# Side-chain swaps in a minibinder against RNase H

The target was RNase H from Desulfobulbaceae.

Target sequence: MAIRDALLRIADGSAPAAPKKSSAPSLPFSRPEGTSVAPAPRPGEECLLYTDGASRGNPGEAGAGVVLLDGDRRQVASRAIYLGQCTNNVAEYRALLAGLELALQNGCERLAIFLDSELIVRQISGQYKVKNAHLQPLYIQAKGLLQRLRGWRIKHVPRAENSEADQLANRGIDEKKMGATNPAGQACTS

Starting binder sequence: DELTEEEKEDRKYEMLELNYSGLQMYEKSNRIDPEEYATFRRYVEENDDPDMKRRLRRLQALVRRQ

A model of the two together, with the target as the first chain:
């Protein structure tokens, strides 16, 4: 199929047009509680996915944070998830899996994926083999979900550029599942 | 020299996972696990791999800042 052509286009710097110069404050995008789901992405639109896995110890209490944005950087959905006891790398993979599922549930066909785990970025991109028995099944699941997209790219970002996903991951631990009862895109819960 | 080439390669990727895990924990806690550091350092000292030596030097710099 044309996956190589899509990747070459991305590598070729044919990125989406520069974002509108709307640098809206980082305050949460306000959505009506309970009744509306974010609009489906436009055809051909590249959605943006930020994920973070946090653990308090290695292994330790772990959480996942996921933020899904549309091509104009408007928030489509987000989730804070309690993961139980995980190593840090397992938590990062589980956050990625939750994010990919959220993107597919919201109809995203093309996805730019950002996370603070250079290891996972290199593993998913094929630069590194996955030898850890606990990571291998998660890697296989992630590659399977990625194949359901029409196009994707993955990139490491510094932790400072992933702060909302980081905050959600920590909130998942601190609230122990309170905010994770529904898919992101539902009314905000407390 | 009893390890096969495949076993040596597997150990390399296990050590890369260990190195990245340690850096991630440092970013979140400002701490390096002493046993993980010792394991990684020993691997680097026993293997002549310039990339792994660079990684150890970076990790050592973080340990010194603690």
């Amino acid at each position: 199929m044309a996956i190589r052509d899509a990747l070459l286009r991305i590598a070729d710097g044919s990125a989406p047009a520069a974002p509108k110069k709307s640098s809206a404050p980082s305050l949460p995008f306000s959505r009506p509680e309970g009744t509306s789901v974010a609009p489906a992405p436009r055809p051909g639109e590249e959605c943006l996915l930020y994920t973070d896995g946090a653990s308090r110890g290695n292994p330790g209490e772990a959480g996942a944070g996921v933020v899904l944005l549309d091509g104009d950087r408007r928030q489509v959905a987000s989730r804070a998830i309690y993961l139980g006891q995980c190593t840090n790398n397992v938590a990062e993979y589980r956050a990625l899996l939750a994010g990919l599922e959220l993107a597919l549930q919201n109809g995203c066909e093309r996805l730019a994926i950002f996370l603070d785990s250079e290891l996972i970025v290199r593993q998913i991109s094929g630069q590194y083999k996955v030898k850890n028995a606990h990571l291998q099944p998660l890697y296989i699941q992630a590659k399977g979900l990625l194949q359901r997209l029409r196009g994707w790219r993955i990139k490491h970002v510094p932790r400072a550029e992933n702060s909302e996903a980081d905050q959600l991951a920590n909130r998942g631990i601190d609230e122990k599942k309170m905010g994770a009862t529904n898919p992101a895109g539902q009314a905000c819960t407390s | 020299d009893e390890l096969t080439e495949e076993e040596k390669e597997d150990r390399k990727y296990e050590m890369l996972e260990l190195n990245y895990s340690g850096l991630q924990m440092y970013e979140k806690s400002n701490r390096i696990d002493p046993e993980e550091y010792a394991t990684f350092r020993r691997y680097v000292e026993e293997n002549d791999d310039p990339d792994m030596k660079r990684r150890l030097r970076r990790l050592q710099a973080l340990v010194r800042r603690q």

All structures and effects on binding described here were computed, and none was measured experimentally.

## 1. Y13A, L16E, S21N and M25D

The candidate carrying Y13A, L16E, S21N and M25D was predicted to bind far less strongly than the starting design, which remained the incumbent, or best design so far. Binder Y13 and L16 had rested against target Y128, S21 had hydrogen-bonded to target N58 and N88, and M25 had covered target G57, N58 and N88. The candidate could not be placed reliably, and no single swap could be blamed.

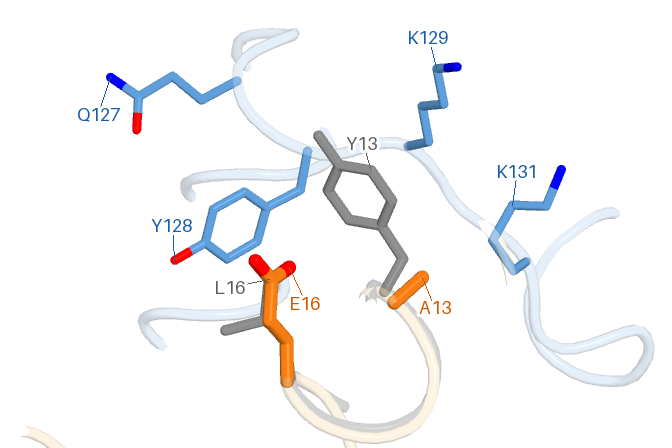
Y13A and L16E overlaid on the earlier pose, with old side chains gray, new ones orange and target Q127, Y128, K129 and K131 blue. Throughout, dashed lines are the polar contacts of just the one model drawn; a bond that most other predictions lack is treated as absent in the text.

## 2. M25S

M25S was a winner for predicted binding. In the binder's first helix, methionine's packing against target G57, N58 and N88 gave way to a serine hydrogen bond with N88. A small side chain probably suited this polar patch better. The swap was carried forward.

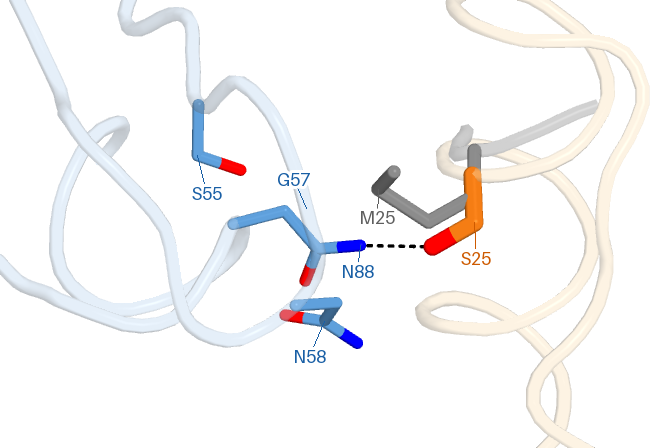
M25S beside target S55, G57, N58 and N88.

## 3. E9S

For E9S, computed binding was essentially unchanged relative to the incumbent. The glutamate had lain against target K129 in a salt bridge, whereas serine hydrogen-bonded to that lysine, apparently an adequate substitute. The swap was not adopted.

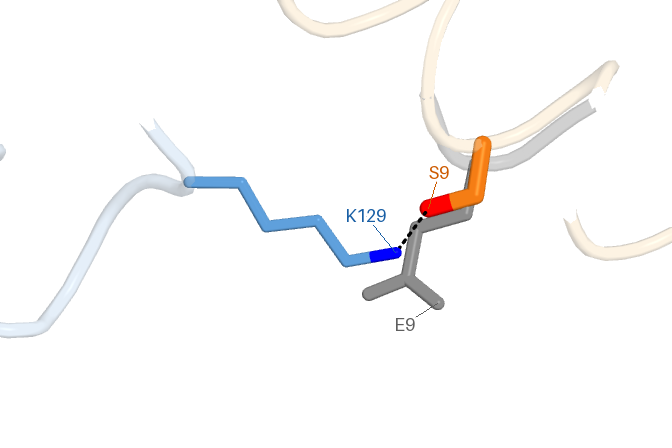
E9S beside target K129.

## 4. E17F

The E17F candidate appeared in the prediction to bind far less strongly than the incumbent. Binder E17 had nestled against target L119, N132 and L135 and hydrogen-bonded to target Q123. No dependable pose emerged for phenylalanine, whose ring cannot make that bond and may have been too bulky.

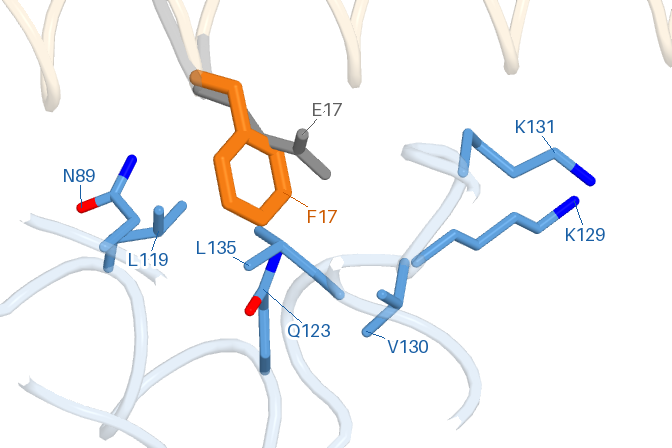
E17F overlaid on the earlier pose near target L119, Q123, K131 and L135.

## 5. E9L, Y13R, E14I and L16E

Together, E9L, Y13R, E14I and L16E lost heavily on predicted binding. In the incumbent, E9 paired with target K129, Y13 and L16 leaned on target Y128, and E14 grazed target K131. The candidate's placement was uncertain. Charged replacements may have spoiled the packing around Y128, but their effect was not isolated.

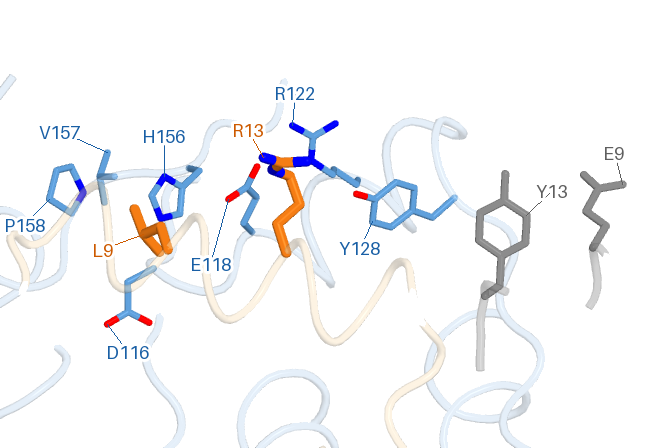
Y13R and E9L overlaid on the earlier pose, with target D116, E118, R122 and Y128 among the residues drawn.

## 6. E9S, N19Y, S25G and E35A

With E9S, N19Y, S25G and E35A, computed binding improved relative to the incumbent. Binder S9 again replaced the salt bridge to target K129 with a hydrogen bond, and G25 only brushed target N88, giving up serine's hydrogen bond. Binder positions 19 and 35 had no persistent target contact before or after. Elsewhere, binder K28 gained a salt bridge to target D116, which may have helped. No swap could be credited individually, and all four were carried forward.

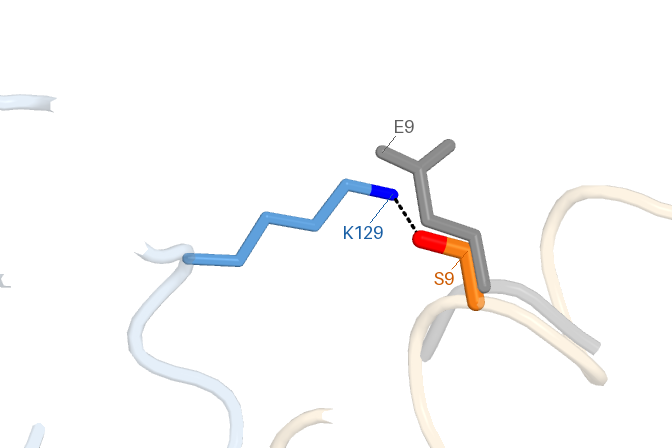
E9S next to target K129.

## 7. E17D

The E17D candidate was predicted to bind far less strongly than the incumbent. Binder E17 had fitted against target L119, N132 and L135, hydrogen-bonding to N132 and, through its own backbone, to target N89. Aspartate made only a hydrogen bond to target Q123. Salt bridges from binder D10 to target K129 and from binder K28 to target E92 also disappeared. Since the charge was conserved, glutamate's extra reach probably mattered.

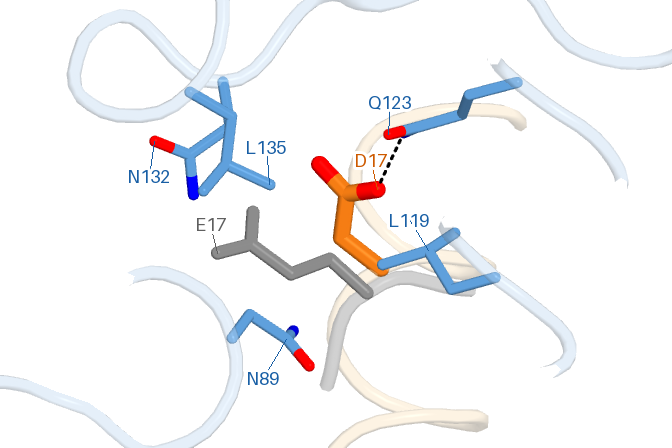
E17D among target N89, L119, Q123, N132 and L135.

## 8. D10E

D10E lost by a wide margin on modelled binding. Aspartate had formed salt bridges with target K129 and K131, but glutamate merely lay against K131, and binder S9 lost its hydrogen bond to K129. The added methylene likely moved the carboxylate out of register with the lysines.

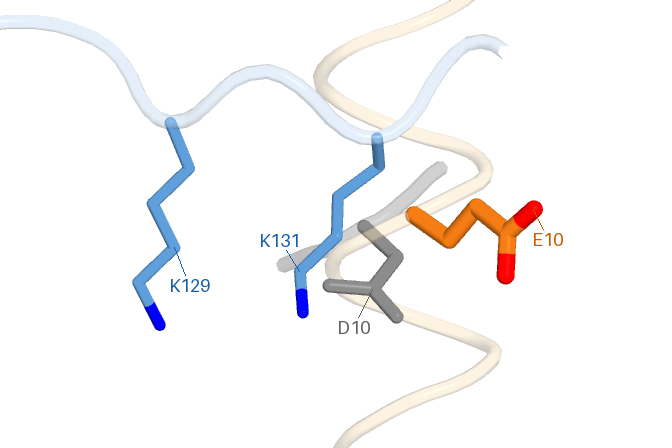
D10E beside target K129 and K131.

## 9. D10Y, E17Y, E27R and R55E

For D10Y, E17Y, E27R and R55E combined, computed binding was greatly weakened relative to the incumbent. Binder D10 had paired with target K129 and K131, E17 had bonded to target N132, E27 had rested on target R159, and R55 had skimmed target Y128. No trustworthy pose was obtained. The earlier single swaps made positions 10 and 17 plausible causes.

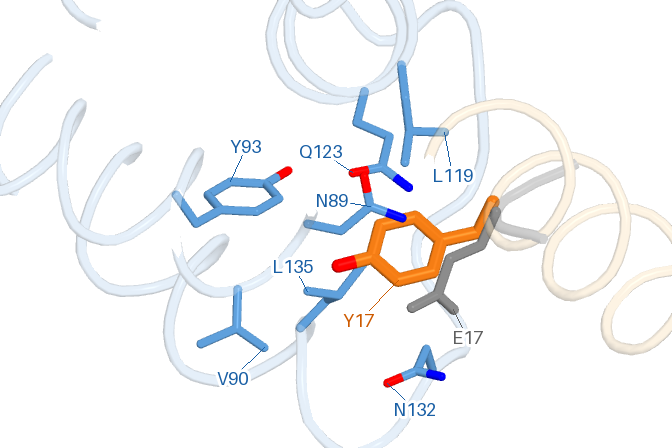
E17Y overlaid on the earlier pose near target N89, L119, Q123, N132 and L135.

## 10. D10E, Y13Q, S21H and G25L

The candidate with D10E, Y13Q, S21H and G25L was predicted to bind far less strongly than the incumbent. The swaps replaced the binder's partners for target K129 and K131 (D10), Y128 (Y13), N58 (S21) and N88 (S21 and, faintly, G25). New contacts could not be assigned with confidence. D10E had been very costly alone, so the others' share remained unknown.

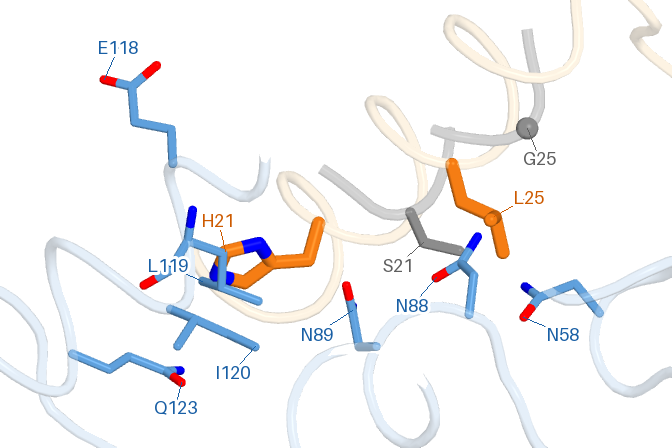
S21H and G25L overlaid on the earlier pose, with target N58, N88, N89 and L119 among the residues drawn.

## 11. Y13A

Y13A fell far behind the incumbent in predicted binding. Tyrosine had packed against target Y128 and K129, whereas alanine met K129 and K131 but no longer Y128. Binder E17 traded its hydrogen bond to target N132 for one to Q123, and binder K28 lost its bonds to target G53 and E92. The aromatic ring may therefore have helped seat the whole helix.

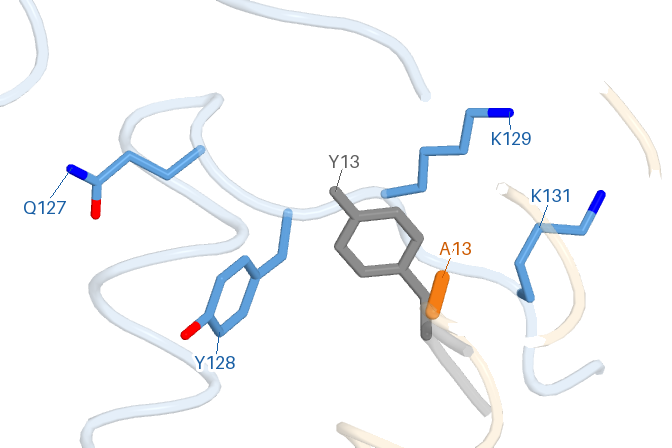
Y13A beside target Q127, Y128, K129 and K131.

## 12. E36H

With E36H, computed binding was much weaker than the incumbent's. The glutamate, in the binder's second helix, had hydrogen-bonded to target N58, which histidine scarcely reached. Binder K28 also lost its bonds to target G53, E92 and D116 and sat near the like charge of target R159. These indirect changes may explain the size of the drop.

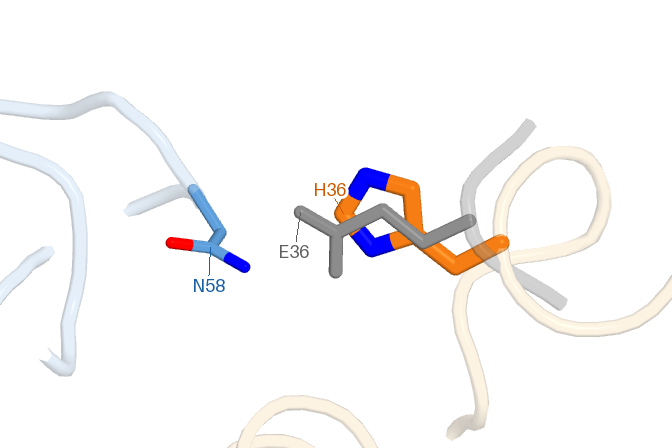
E36H beside target N58.

## 13. S29G

The S29G candidate appeared in the prediction to bind more strongly than the incumbent. Neither residue at this loop position held a target contact, but neighbouring binder N30 gained a hydrogen bond to the backbone of target S55. Binder E17 gained a hydrogen bond to target Q123 and packing with K131, while giving up hydrogen bonds to N89 and N132 and packing with L135. Glycine's flexibility may have let the loop settle against the target. The swap was carried forward.

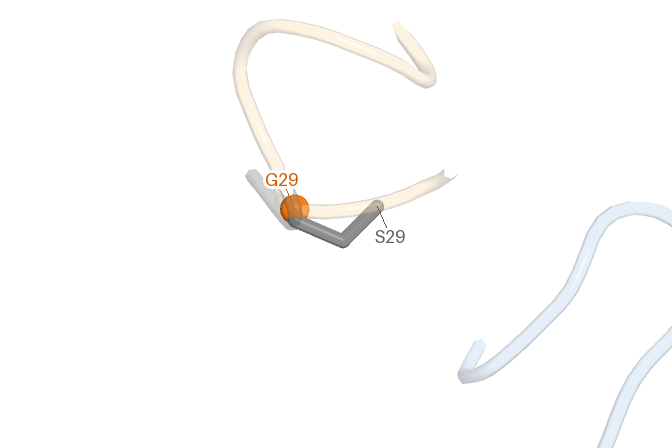
S29G, with no target residue near enough to be drawn.

## 14. E6F

E6F lost to the incumbent on predicted binding. Glutamate and phenylalanine each made only glancing contact with target K129, so the contacts did not explain the result. Removing a negative charge near that lysine was a possible cause.

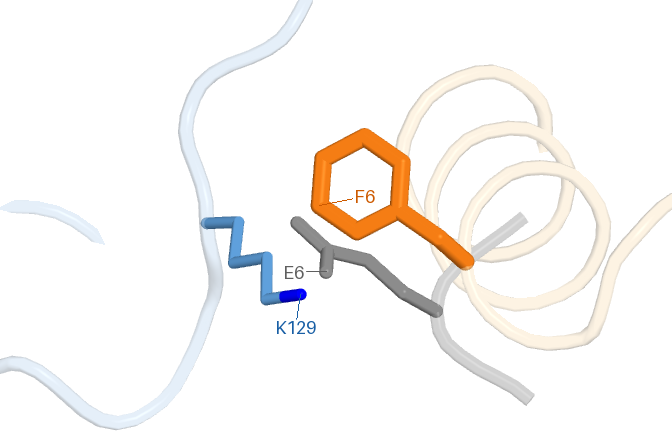
E6F beside target K129.

## 15. S9E, Y20E, Q24N and G25M

For S9E, Y20E, Q24N and G25M together, computed binding was sharply weakened relative to the incumbent. Binder E9 regained its salt bridge to target K129, and M25 its packing around target N58. Where binder Q24 had made only light contact, N24 hydrogen-bonded to target N88 and the D116 backbone. However, Y20E gave up packing with target Y128 and put an acid against target E118, while binder N30 lost hold of target G57. These costs may have outweighed the gains, though the swaps were not separated.

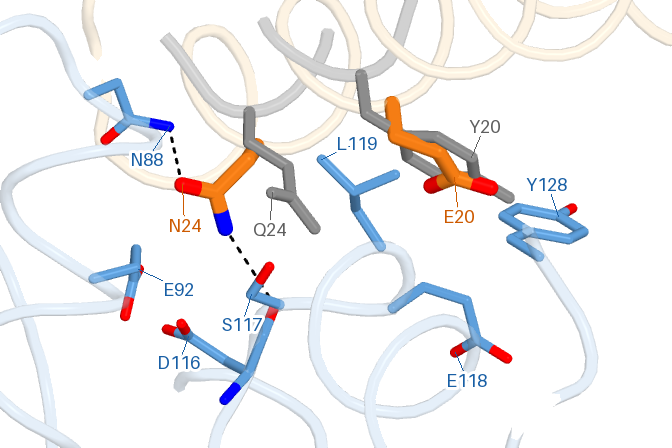
Q24N and Y20E near target N88, D116, E118, L119 and Y128.

## 16. G22M

The G22M candidate was predicted to bind about as strongly as the incumbent. Neither glycine nor methionine consistently touched the target from this first-helix position, which probably explained the tolerance. The swap was not adopted.

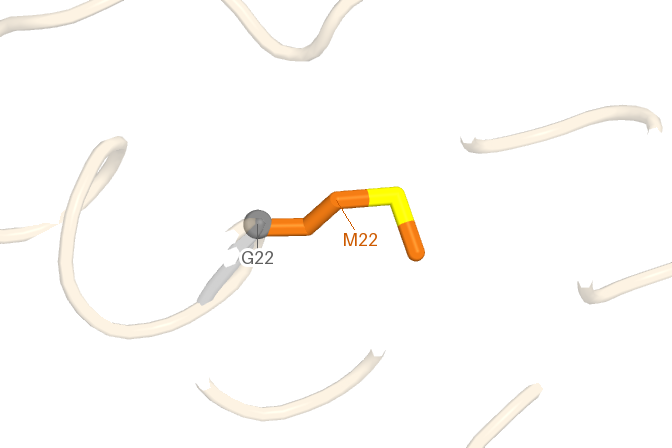
G22M, with no target residue near enough to be drawn.

## 17. E14K

E14K came out behind the incumbent in modelled binding. Both side chains lay against target K131, so the contacts alone gave no explanation, although placing a lysine beside another plausibly introduced repulsion. The incumbent was retained.

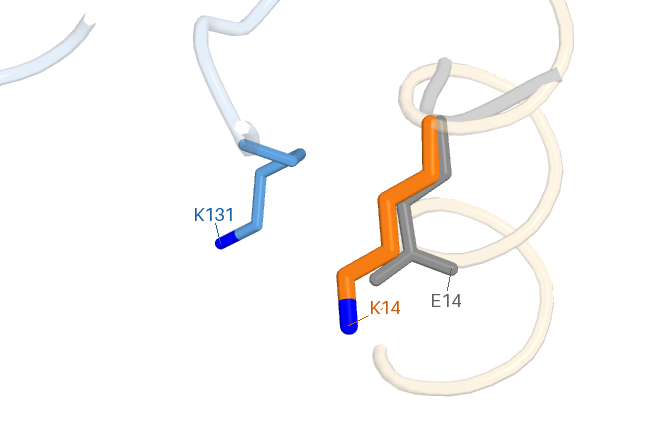
E14K beside target K131.

## The best design and what the target favored

Candidate 13 was the best overall, differing from the start by E9S, N19Y, M25G, S29G and E35A. Its interface was modelled with confidence, and its predicted binding was far better than the starting design's.

Final binder sequence: DELTEEEKSDRKYEMLELYYSGLQGYEKGNRIDPAEYATFRRYVEENDDPDMKRRLRRLQALVRRQ

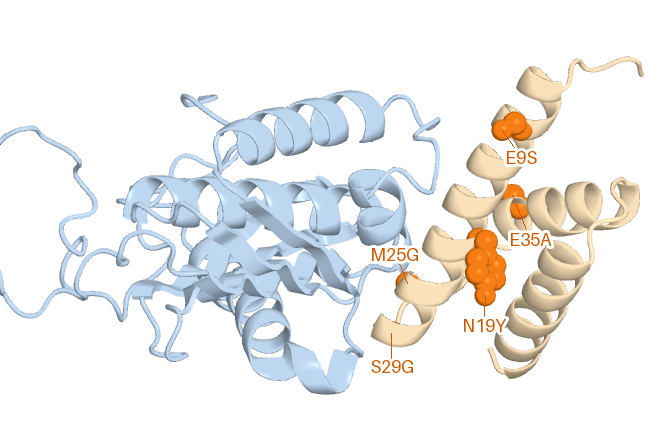
The final complex, with the target pale blue, the binder pale orange and side chains that differ from the start as orange spheres.

The predictions favored an interface carried mainly by the binder's first helix. Near target K129 and K131, they preferred aspartate at binder position 10 and glutamates at 6 and 14, while position 9 accepted serine or glutamate. Binder Y13, L16 and Y20 supplied aromatic and aliphatic packing around target Y128, although only Y13 was tested alone. Binder position 17 favored glutamate, which reached target L119, Q123 and the backbone of K131 and N132.

Further along, binder S21 hydrogen-bonded to target N58 and N88, and binder K28, never itself swapped, offered a positive charge to target D52, E92 and D116. The predictions also favored a small residue at binder position 25, glutamate over histidine at 36, and glycine at 29, next to where binder N30 bonded to the backbone of target S55 and G57.

They disfavored changing the length of binder D10 or E17 even with the charge preserved, placing a ring at 17, trimming Y13 to alanine, and setting a positive charge at 14 beside target K131.